# Side-chain changes in a minibinder against a DUF302 domain-containing protein

This site on a DUF302 domain-containing protein from Gammaproteobacteria posed a mixed chemical problem. Its helices exposed many acidic side chains, which are costly to bury without polar partners, alongside nonpolar patches and a loop rich in valine and proline.

Target sequence: MALQLTRLALLAFLVLGASAANAQPQRDHYDRVAPADKQFADVVLDLEQAIGDENFAIVGRNDIGDAVRRRGHADFPDAVIVQFCNLEYARQVIEIDPSYMLYMPCRVVAFEQDGRVHAASLLLPTETERAAFNELATTINAAIRRIVDFAVVPLVPSK

Starting 65-residue minibinder: QEIEEEIEKIMEKFRKKFGDLDPKEEKILYRYMRRYLKRGLSPKEVFKLLVYKRKVREKFRKEDQ

All structures and binding effects described here were predicted by computation, and none was measured experimentally. A script chose the changes, making each variant from the working design, the best one up to that point. Residues belong to the binder unless identified as the target's.

1. In p.Tyr32Ala/p.Phe60Arg, both contacting helices changed. Tyr32 in helix 2 had touched target Leu45, Asp46 and Gln49, and Phe60 in helix 3 had lain against target Asp149, Phe150 and Val153. The predicted effect was neutral, and the starting design was kept. Ala32 made little contact, while Arg60 formed a salt bridge with target Asp149, so gains may have offset losses.

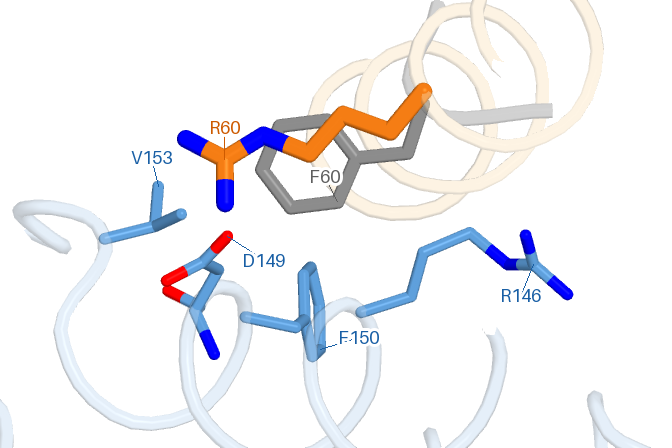
The p.Phe60Arg change, with the old side chain gray, the new one orange, and target Arg146, Asp149, Phe150 and Val153 blue. Here and below, any dashes link polar atoms that lie close in one sampled model; the description keeps to bonds found in a majority of the models.

2. The change p.Arg31Trp replaced a helix 2 arginine that rested on target Leu45 and paired with target Glu48, although it lay near the like charge of target Arg61. The variant was a poorer predicted binder and was dropped. Trp31 could not be placed reliably, so loss of the charge pair was only a possible explanation.

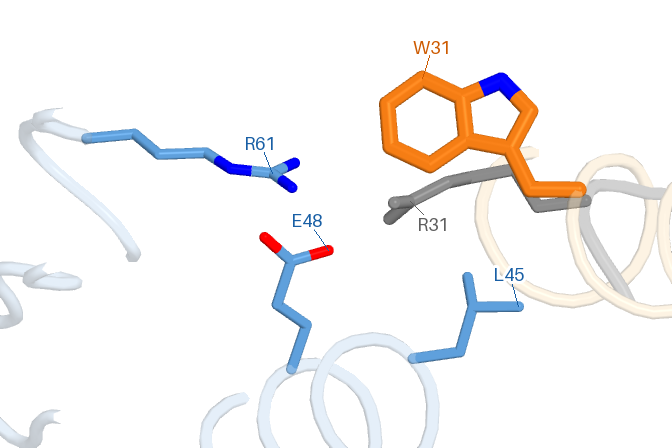
The p.Arg31Trp change beside target Leu45, Glu48 and Arg61.

3. Within helix 2, p.Lys24Thr/p.Arg39Pro replaced a lysine without a stable partner and an arginine paired with target Asp42. Predicted binding was essentially unchanged, and neither change was kept. Thr24 grazed target Gly52, and Pro39 made no lasting contact. Tyr36 gained a hydrogen bond to target Asp42, perhaps compensating for the lost salt bridge.

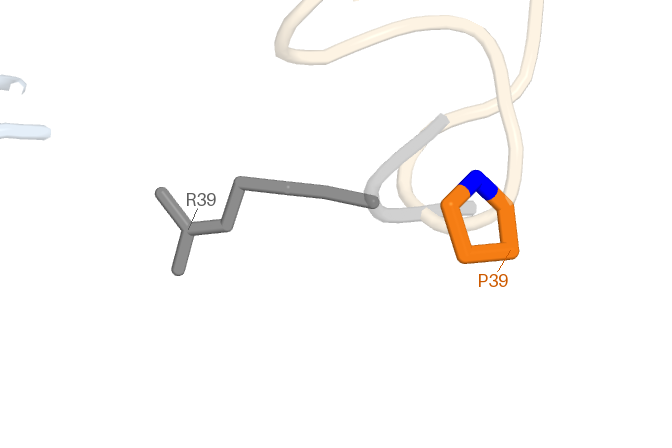
The p.Arg39Pro change, with the old binder overlaid on the new pose and no target residue near enough to draw.

4. The pair p.Tyr32Arg/p.Asp64Phe removed the tyrosine that hydrogen-bonded to target Leu45 and Asp46, and a helix 3 aspartate paired with target Arg146. The predicted effect was negligible, leaving the working design in place. Arg32 formed a salt bridge with target Asp46 and Phe64 leaned on target Arg146, suggesting that one charge pair had been traded for another.

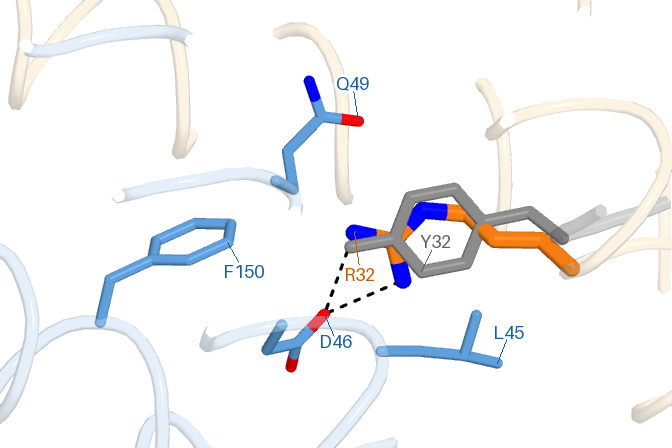
The p.Tyr32Arg change among target Leu45, Asp46, Gln49 and Phe150.

5. With p.Phe60Met, the ring lying against target Asp149, Phe150 and Val153 became a flexible nonpolar chain. The predicted effect was positive, and this variant became the working design. Met60 contacted target Arg146, Asp149 and Phe150, while Tyr36 gained a hydrogen bond to target Asp42. Methionine may have followed this helical surface more easily than a rigid ring.

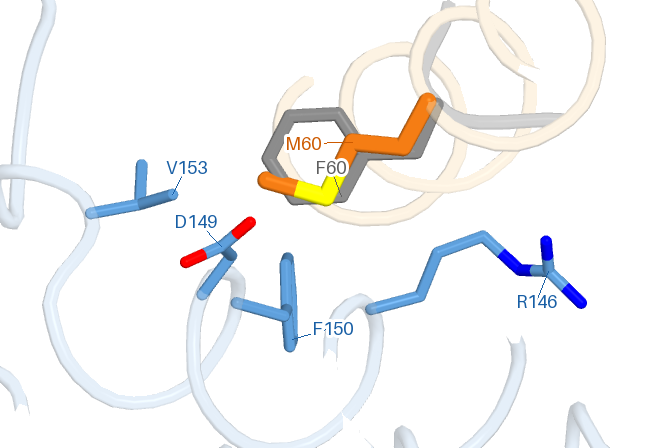
The p.Phe60Met change with target Arg146, Asp149, Phe150 and Val153.

6. Three changes came together in p.Tyr32Arg/p.Leu41Tyr/p.Arg57Leu. Tyr32 had contacted target Leu45, Asp46 and Gln49, loop residue Leu41 had no regular partner, and Arg57 in helix 3 had paired with target Asp53 while touching target Gln49 and Phe150. The result was a better predicted binder, and all three were carried forward. Arg32 paired with target Asp46, Tyr41 reached target Val156, and Leu57 covered target Gln49, Ala50, Asp53 and Phe150. Tyr36 and Arg39 also engaged target Leu155. A fuller hold on the target loop may have helped, but no single change could be credited.

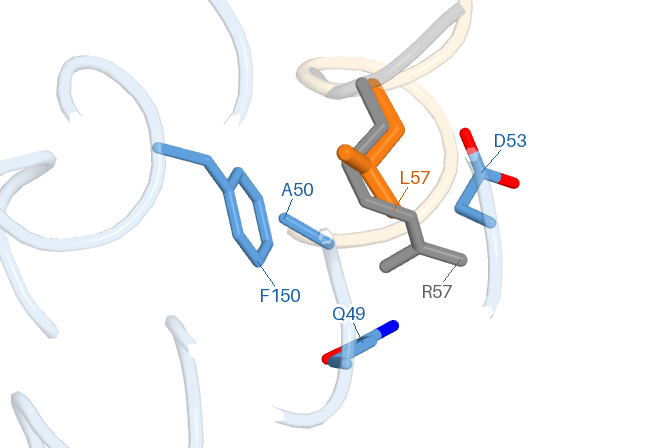
The p.Arg57Leu change against target Gln49, Ala50, Asp53 and Phe150.

7. The variant p.Arg32Asn/p.Tyr52Thr/p.Lys53Arg altered both salt-bridge partners of target Asp46, along with a helix 3 tyrosine contacting target Pro154, Val156 and Pro157. The predicted effect was strongly negative, and the variant was discarded. Arg53 kept its salt bridge, but Asn32 did not, Thr52 lost hold of the loop, and the binder shifted. Weakened anchoring at both places was a plausible cause.

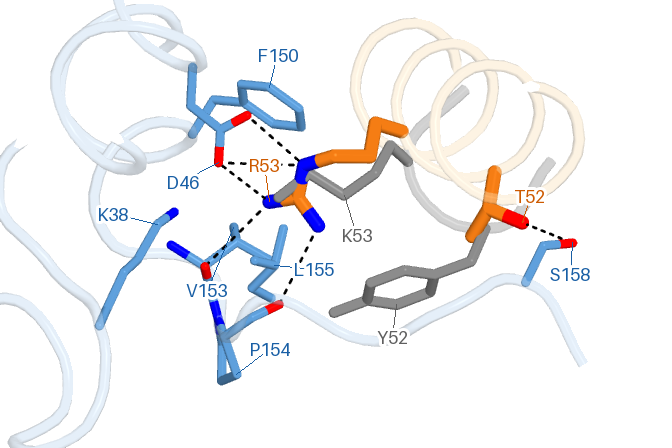
The p.Tyr52Thr/p.Lys53Arg changes near target Lys38, Asp46, Phe150, Pro154 and Leu155.

8. In p.Arg32Phe/p.Leu57His, rings replaced the arginine paired with target Asp46 and the leucine covering target Gln49, Ala50, Asp53 and Phe150. This was a much poorer predicted binder and was not kept. Phe32 only brushed the target, His57 hydrogen-bonded to target Glu54, and several contacts with the target loop disappeared. The lost salt bridge may have mattered, although this variant alone could not separate the changes.

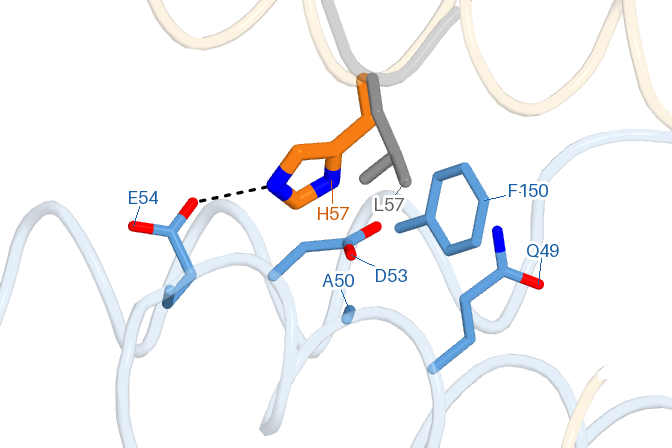
The p.Leu57His change with target Gln49, Ala50, Asp53, Glu54 and Phe150.

9. The single change p.Tyr52Gln removed a side chain that lay against target Val156 and Pro157 and hydrogen-bonded to the backbone of target Pro154. A large negative predicted effect followed, so Tyr52 stayed. Gln52 scarcely reached target Pro157. As with threonine, a polar group without the broad ring appeared insufficient to hold this loop.

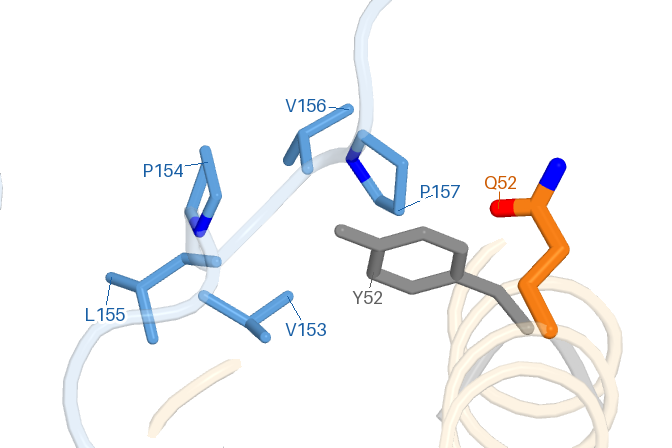
The p.Tyr52Gln change along the target loop from Val153 to Pro157.

10. Made alone, p.Leu57His again replaced the leucine over target Gln49, Ala50, Asp53 and Phe150. The predicted effect was neutral, and leucine was retained. His57 still touched target Asp53 and Phe150 and added a hydrogen bond to target Glu54, apparently an even exchange. This implicated p.Arg32Phe, alone or in combination, in the decline of variant 8.

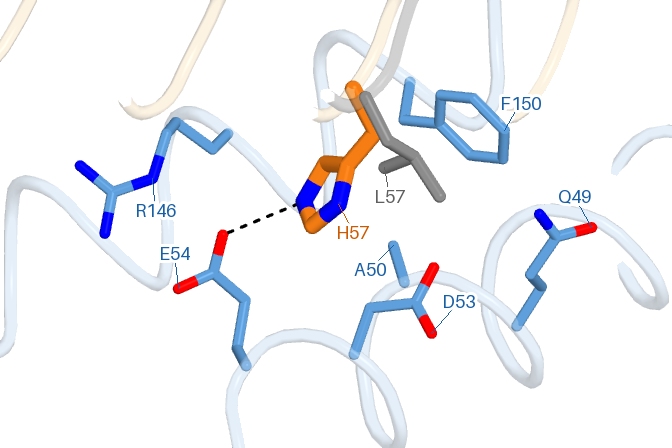
The p.Leu57His change near target Gln49, Asp53, Glu54, Arg146 and Phe150.

11. The change p.Arg39Val shortened a side chain that paired with target Asp42 and rested on target Leu155. The variant was a poorer predicted binder and was set aside. Val39 had no persistent contact, and Tyr36 also lost its hold on target Leu155. Because variant 3 had tolerated losing the salt bridge, the loop contacts were the likelier cause.

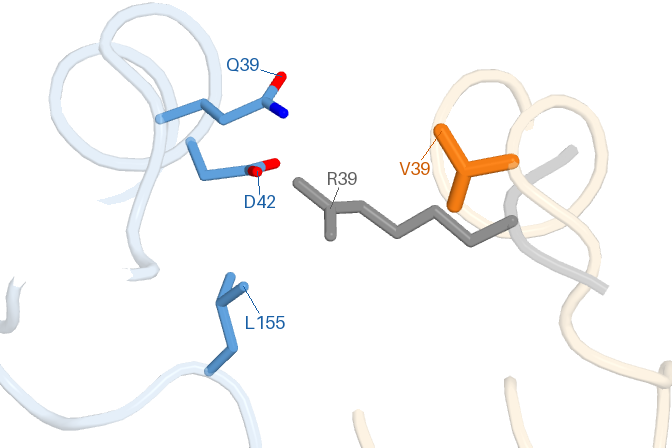
The p.Arg39Val change beside target Gln39, Asp42 and Leu155.

12. Two arginines were replaced in p.Arg35Tyr/p.Arg61His. Arg35 in helix 2 had bonded to target Gln39 and Asp42, and binder Arg61 in helix 3 had paired with target Asp53. The predicted effect was markedly negative, and both arginines stayed. Tyr35 lay against target Ala41 and Leu45, while His61 hydrogen-bonded to target Asp53. These contacts probably could not replace the charge pairs.

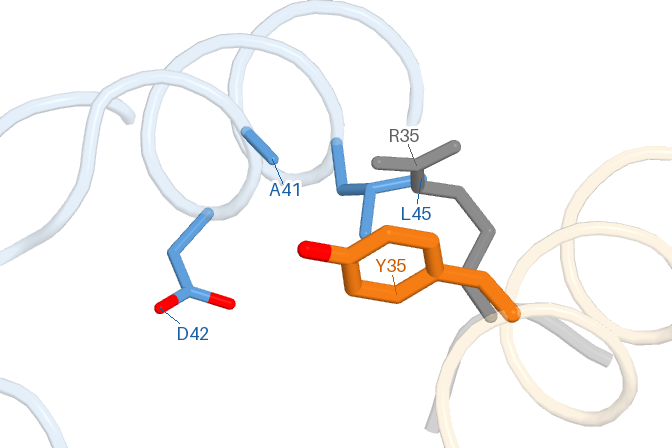
The p.Arg35Tyr change near target Ala41, Asp42 and Leu45, with the old binder overlaid on the new pose.

13. Early in helix 2, p.Pro23Glu replaced a proline that had no consistent contact with the target. The variant was a better predicted binder and became the working design. Glu23 likewise had no stable partner on the target, so the contacts did not explain the gain.

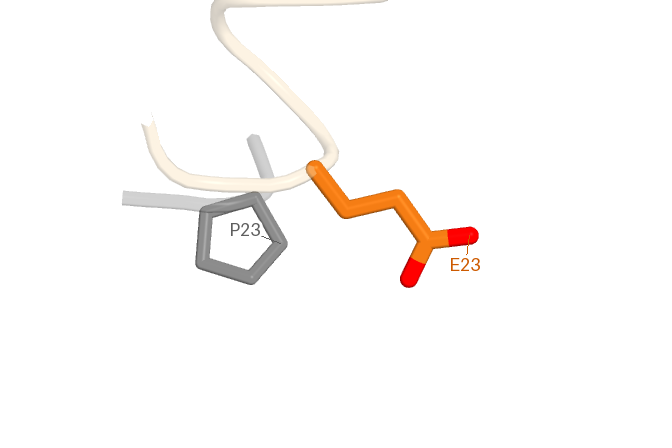
The p.Pro23Glu change, with no target residue near enough to draw.

14. In helix 3, p.Leu49Asn put a polar amide where leucine had rested on target Val156. The predicted effect was negative, and Leu49 was kept. Asn49 hydrogen-bonded to the backbone of target Leu155, while Tyr36 lost its own bond to that backbone. Nonpolar contact thus seemed to have been given up for little return.

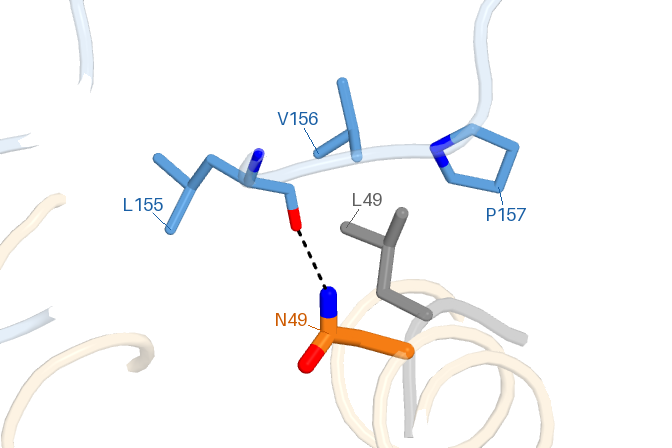
The p.Leu49Asn change beside target Leu155, Val156 and Pro157.

15. The change p.Lys53Ala truncated a lysine that paired with target Asp46 and touched target Phe150, but also approached the positive charge of target Lys38. It gave a far poorer predicted binder and was rejected. Ala53 still touched target Phe150, but the binder moved and Tyr52 left target Val156. The lysine's salt bridge and reach probably outweighed any nearby repulsion.

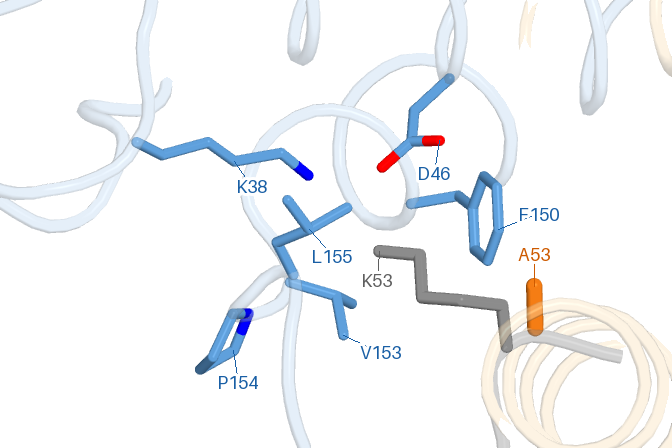
The p.Lys53Ala change with target Lys38, Asp46, Phe150 and Val153 to Leu155.

16. The helix 2 pair p.Ile28Tyr/p.Arg35His replaced an isoleucine lying on target Glu48 and Gln49 and the arginine contacting target Gln39, Ala41 and Asp42. Its predicted effect was strongly negative, and neither change was adopted. Tyr28 touched target Glu48 and Ile58, while His35 made a hydrogen bond to target Asp42 in place of the salt bridge. Either change could have contributed.

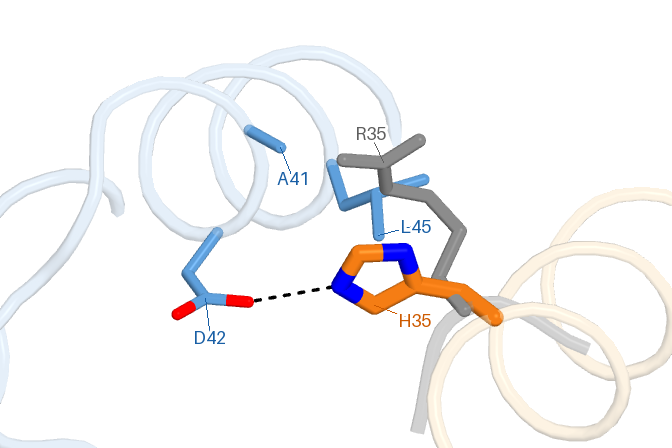
The p.Arg35His change near target Ala41, Asp42 and Leu45, with the old binder superimposed on the new pose.

17. In p.Arg35Lys/p.Lys53Asn, salt-bridge partners of target Asp42 and Asp46, respectively, changed together. The variant was a much poorer predicted binder, so the working design stood. Neither new side chain had a dependable modelled position. The result was consistent with a need for charge at position 53, but did not show whether lysine alone could serve at position 35.

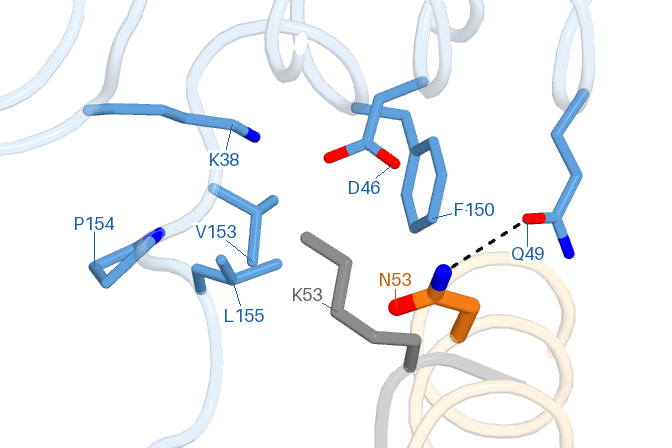
The p.Lys53Asn change near target Lys38, Asp46, Gln49 and Phe150.

18. On its own, p.Arg35His replaced the arginine that hydrogen-bonded to target Gln39 and paired with target Asp42. The predicted effect was large and negative, and Arg35 remained. His35 hydrogen-bonded to target Asp42 and touched target Leu45, while Tyr36, Tyr41 and Leu49 lost contacts with the target loop. Shorter and mostly uncharged, histidine apparently could not supply the same anchor, which may also have explained variant 16.

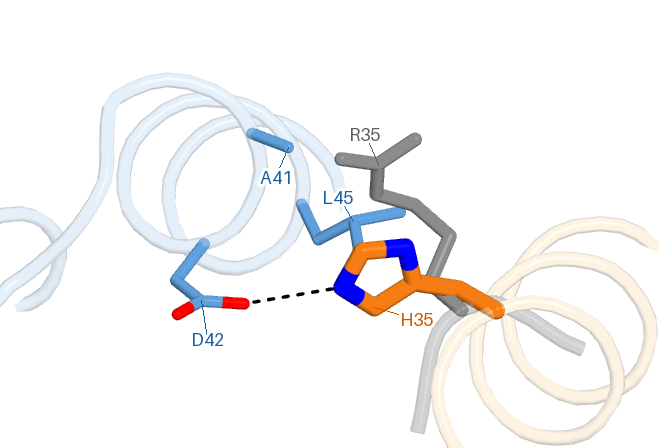
The p.Arg35His change with target Ala41, Asp42 and Leu45, the old binder being laid over the new pose.

19. The variant p.Glu25Gln/p.Tyr41His neutralized a helix 2 glutamate without a regular target partner and replaced the loop tyrosine resting on target Val156. The predicted effect was positive, and both changes were kept. Gln25 settled against target Gly52, His41 only skimmed target Val156, and Arg54 gained a salt bridge with target Asp53. Removing a negative charge near this acidic patch may have helped, although neither change was tested alone.

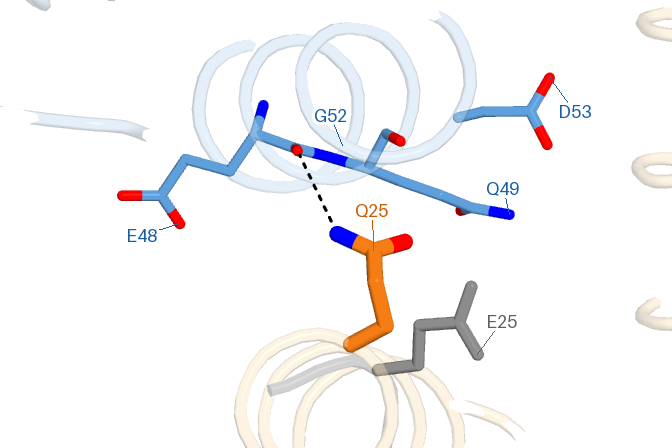
The p.Glu25Gln change beside target Glu48, Gln49, Gly52 and Asp53.

Variant 19 was the best design overall, a far better predicted binder than the start, with a confidently modelled interface. It carried p.Pro23Glu/p.Glu25Gln/p.Tyr32Arg/p.Leu41His/p.Arg57Leu/p.Phe60Met.

Final sequence: QEIEEEIEKIMEKFRKKFGDLDEKQEKILYRRMRRYLKRGHSPKEVFKLLVYKRKVLEKMRKEDQ

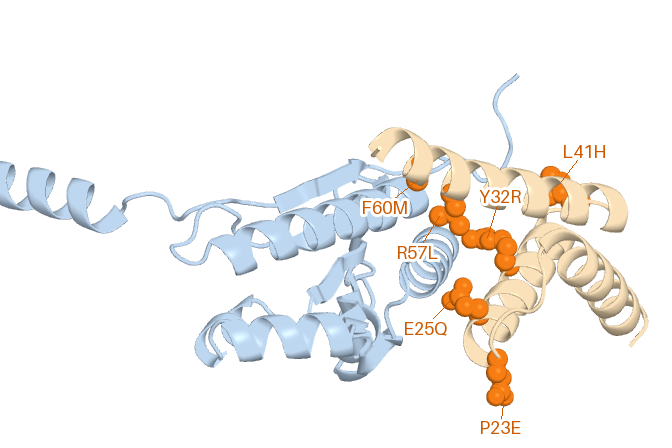
The whole final complex, with the target pale blue, the binder pale orange, and side chains that differ from the start as orange spheres.

The predictions favored long, positively charged side chains facing the target's acidic helix. The clearest cases were Arg35 at target Asp42 and Lys53 at target Asp46, supported by Arg31 at target Glu48 and, in the later designs, Arg32 at target Asp46. Along the target loop from Pro154 to Pro157, they favored nonpolar contact combined with backbone hydrogen bonds, supplied by Tyr52, Leu49, the long chain of Arg39 and probably Tyr36, which was never varied. Around target Phe150, methionine was preferred to phenylalanine at position 60, while position 57 accepted leucine or histidine. Glutamate at position 23 was favored for no evident reason, and neutral Gln25 only as part of a pair.

The changes to avoid, according to these predictions, were rings in place of the anchoring arginines, truncation of Lys53, and smaller side chains at positions 39, 49 and 52. A new hydrogen bond did not reliably make up for a lost salt bridge or lost nonpolar contact.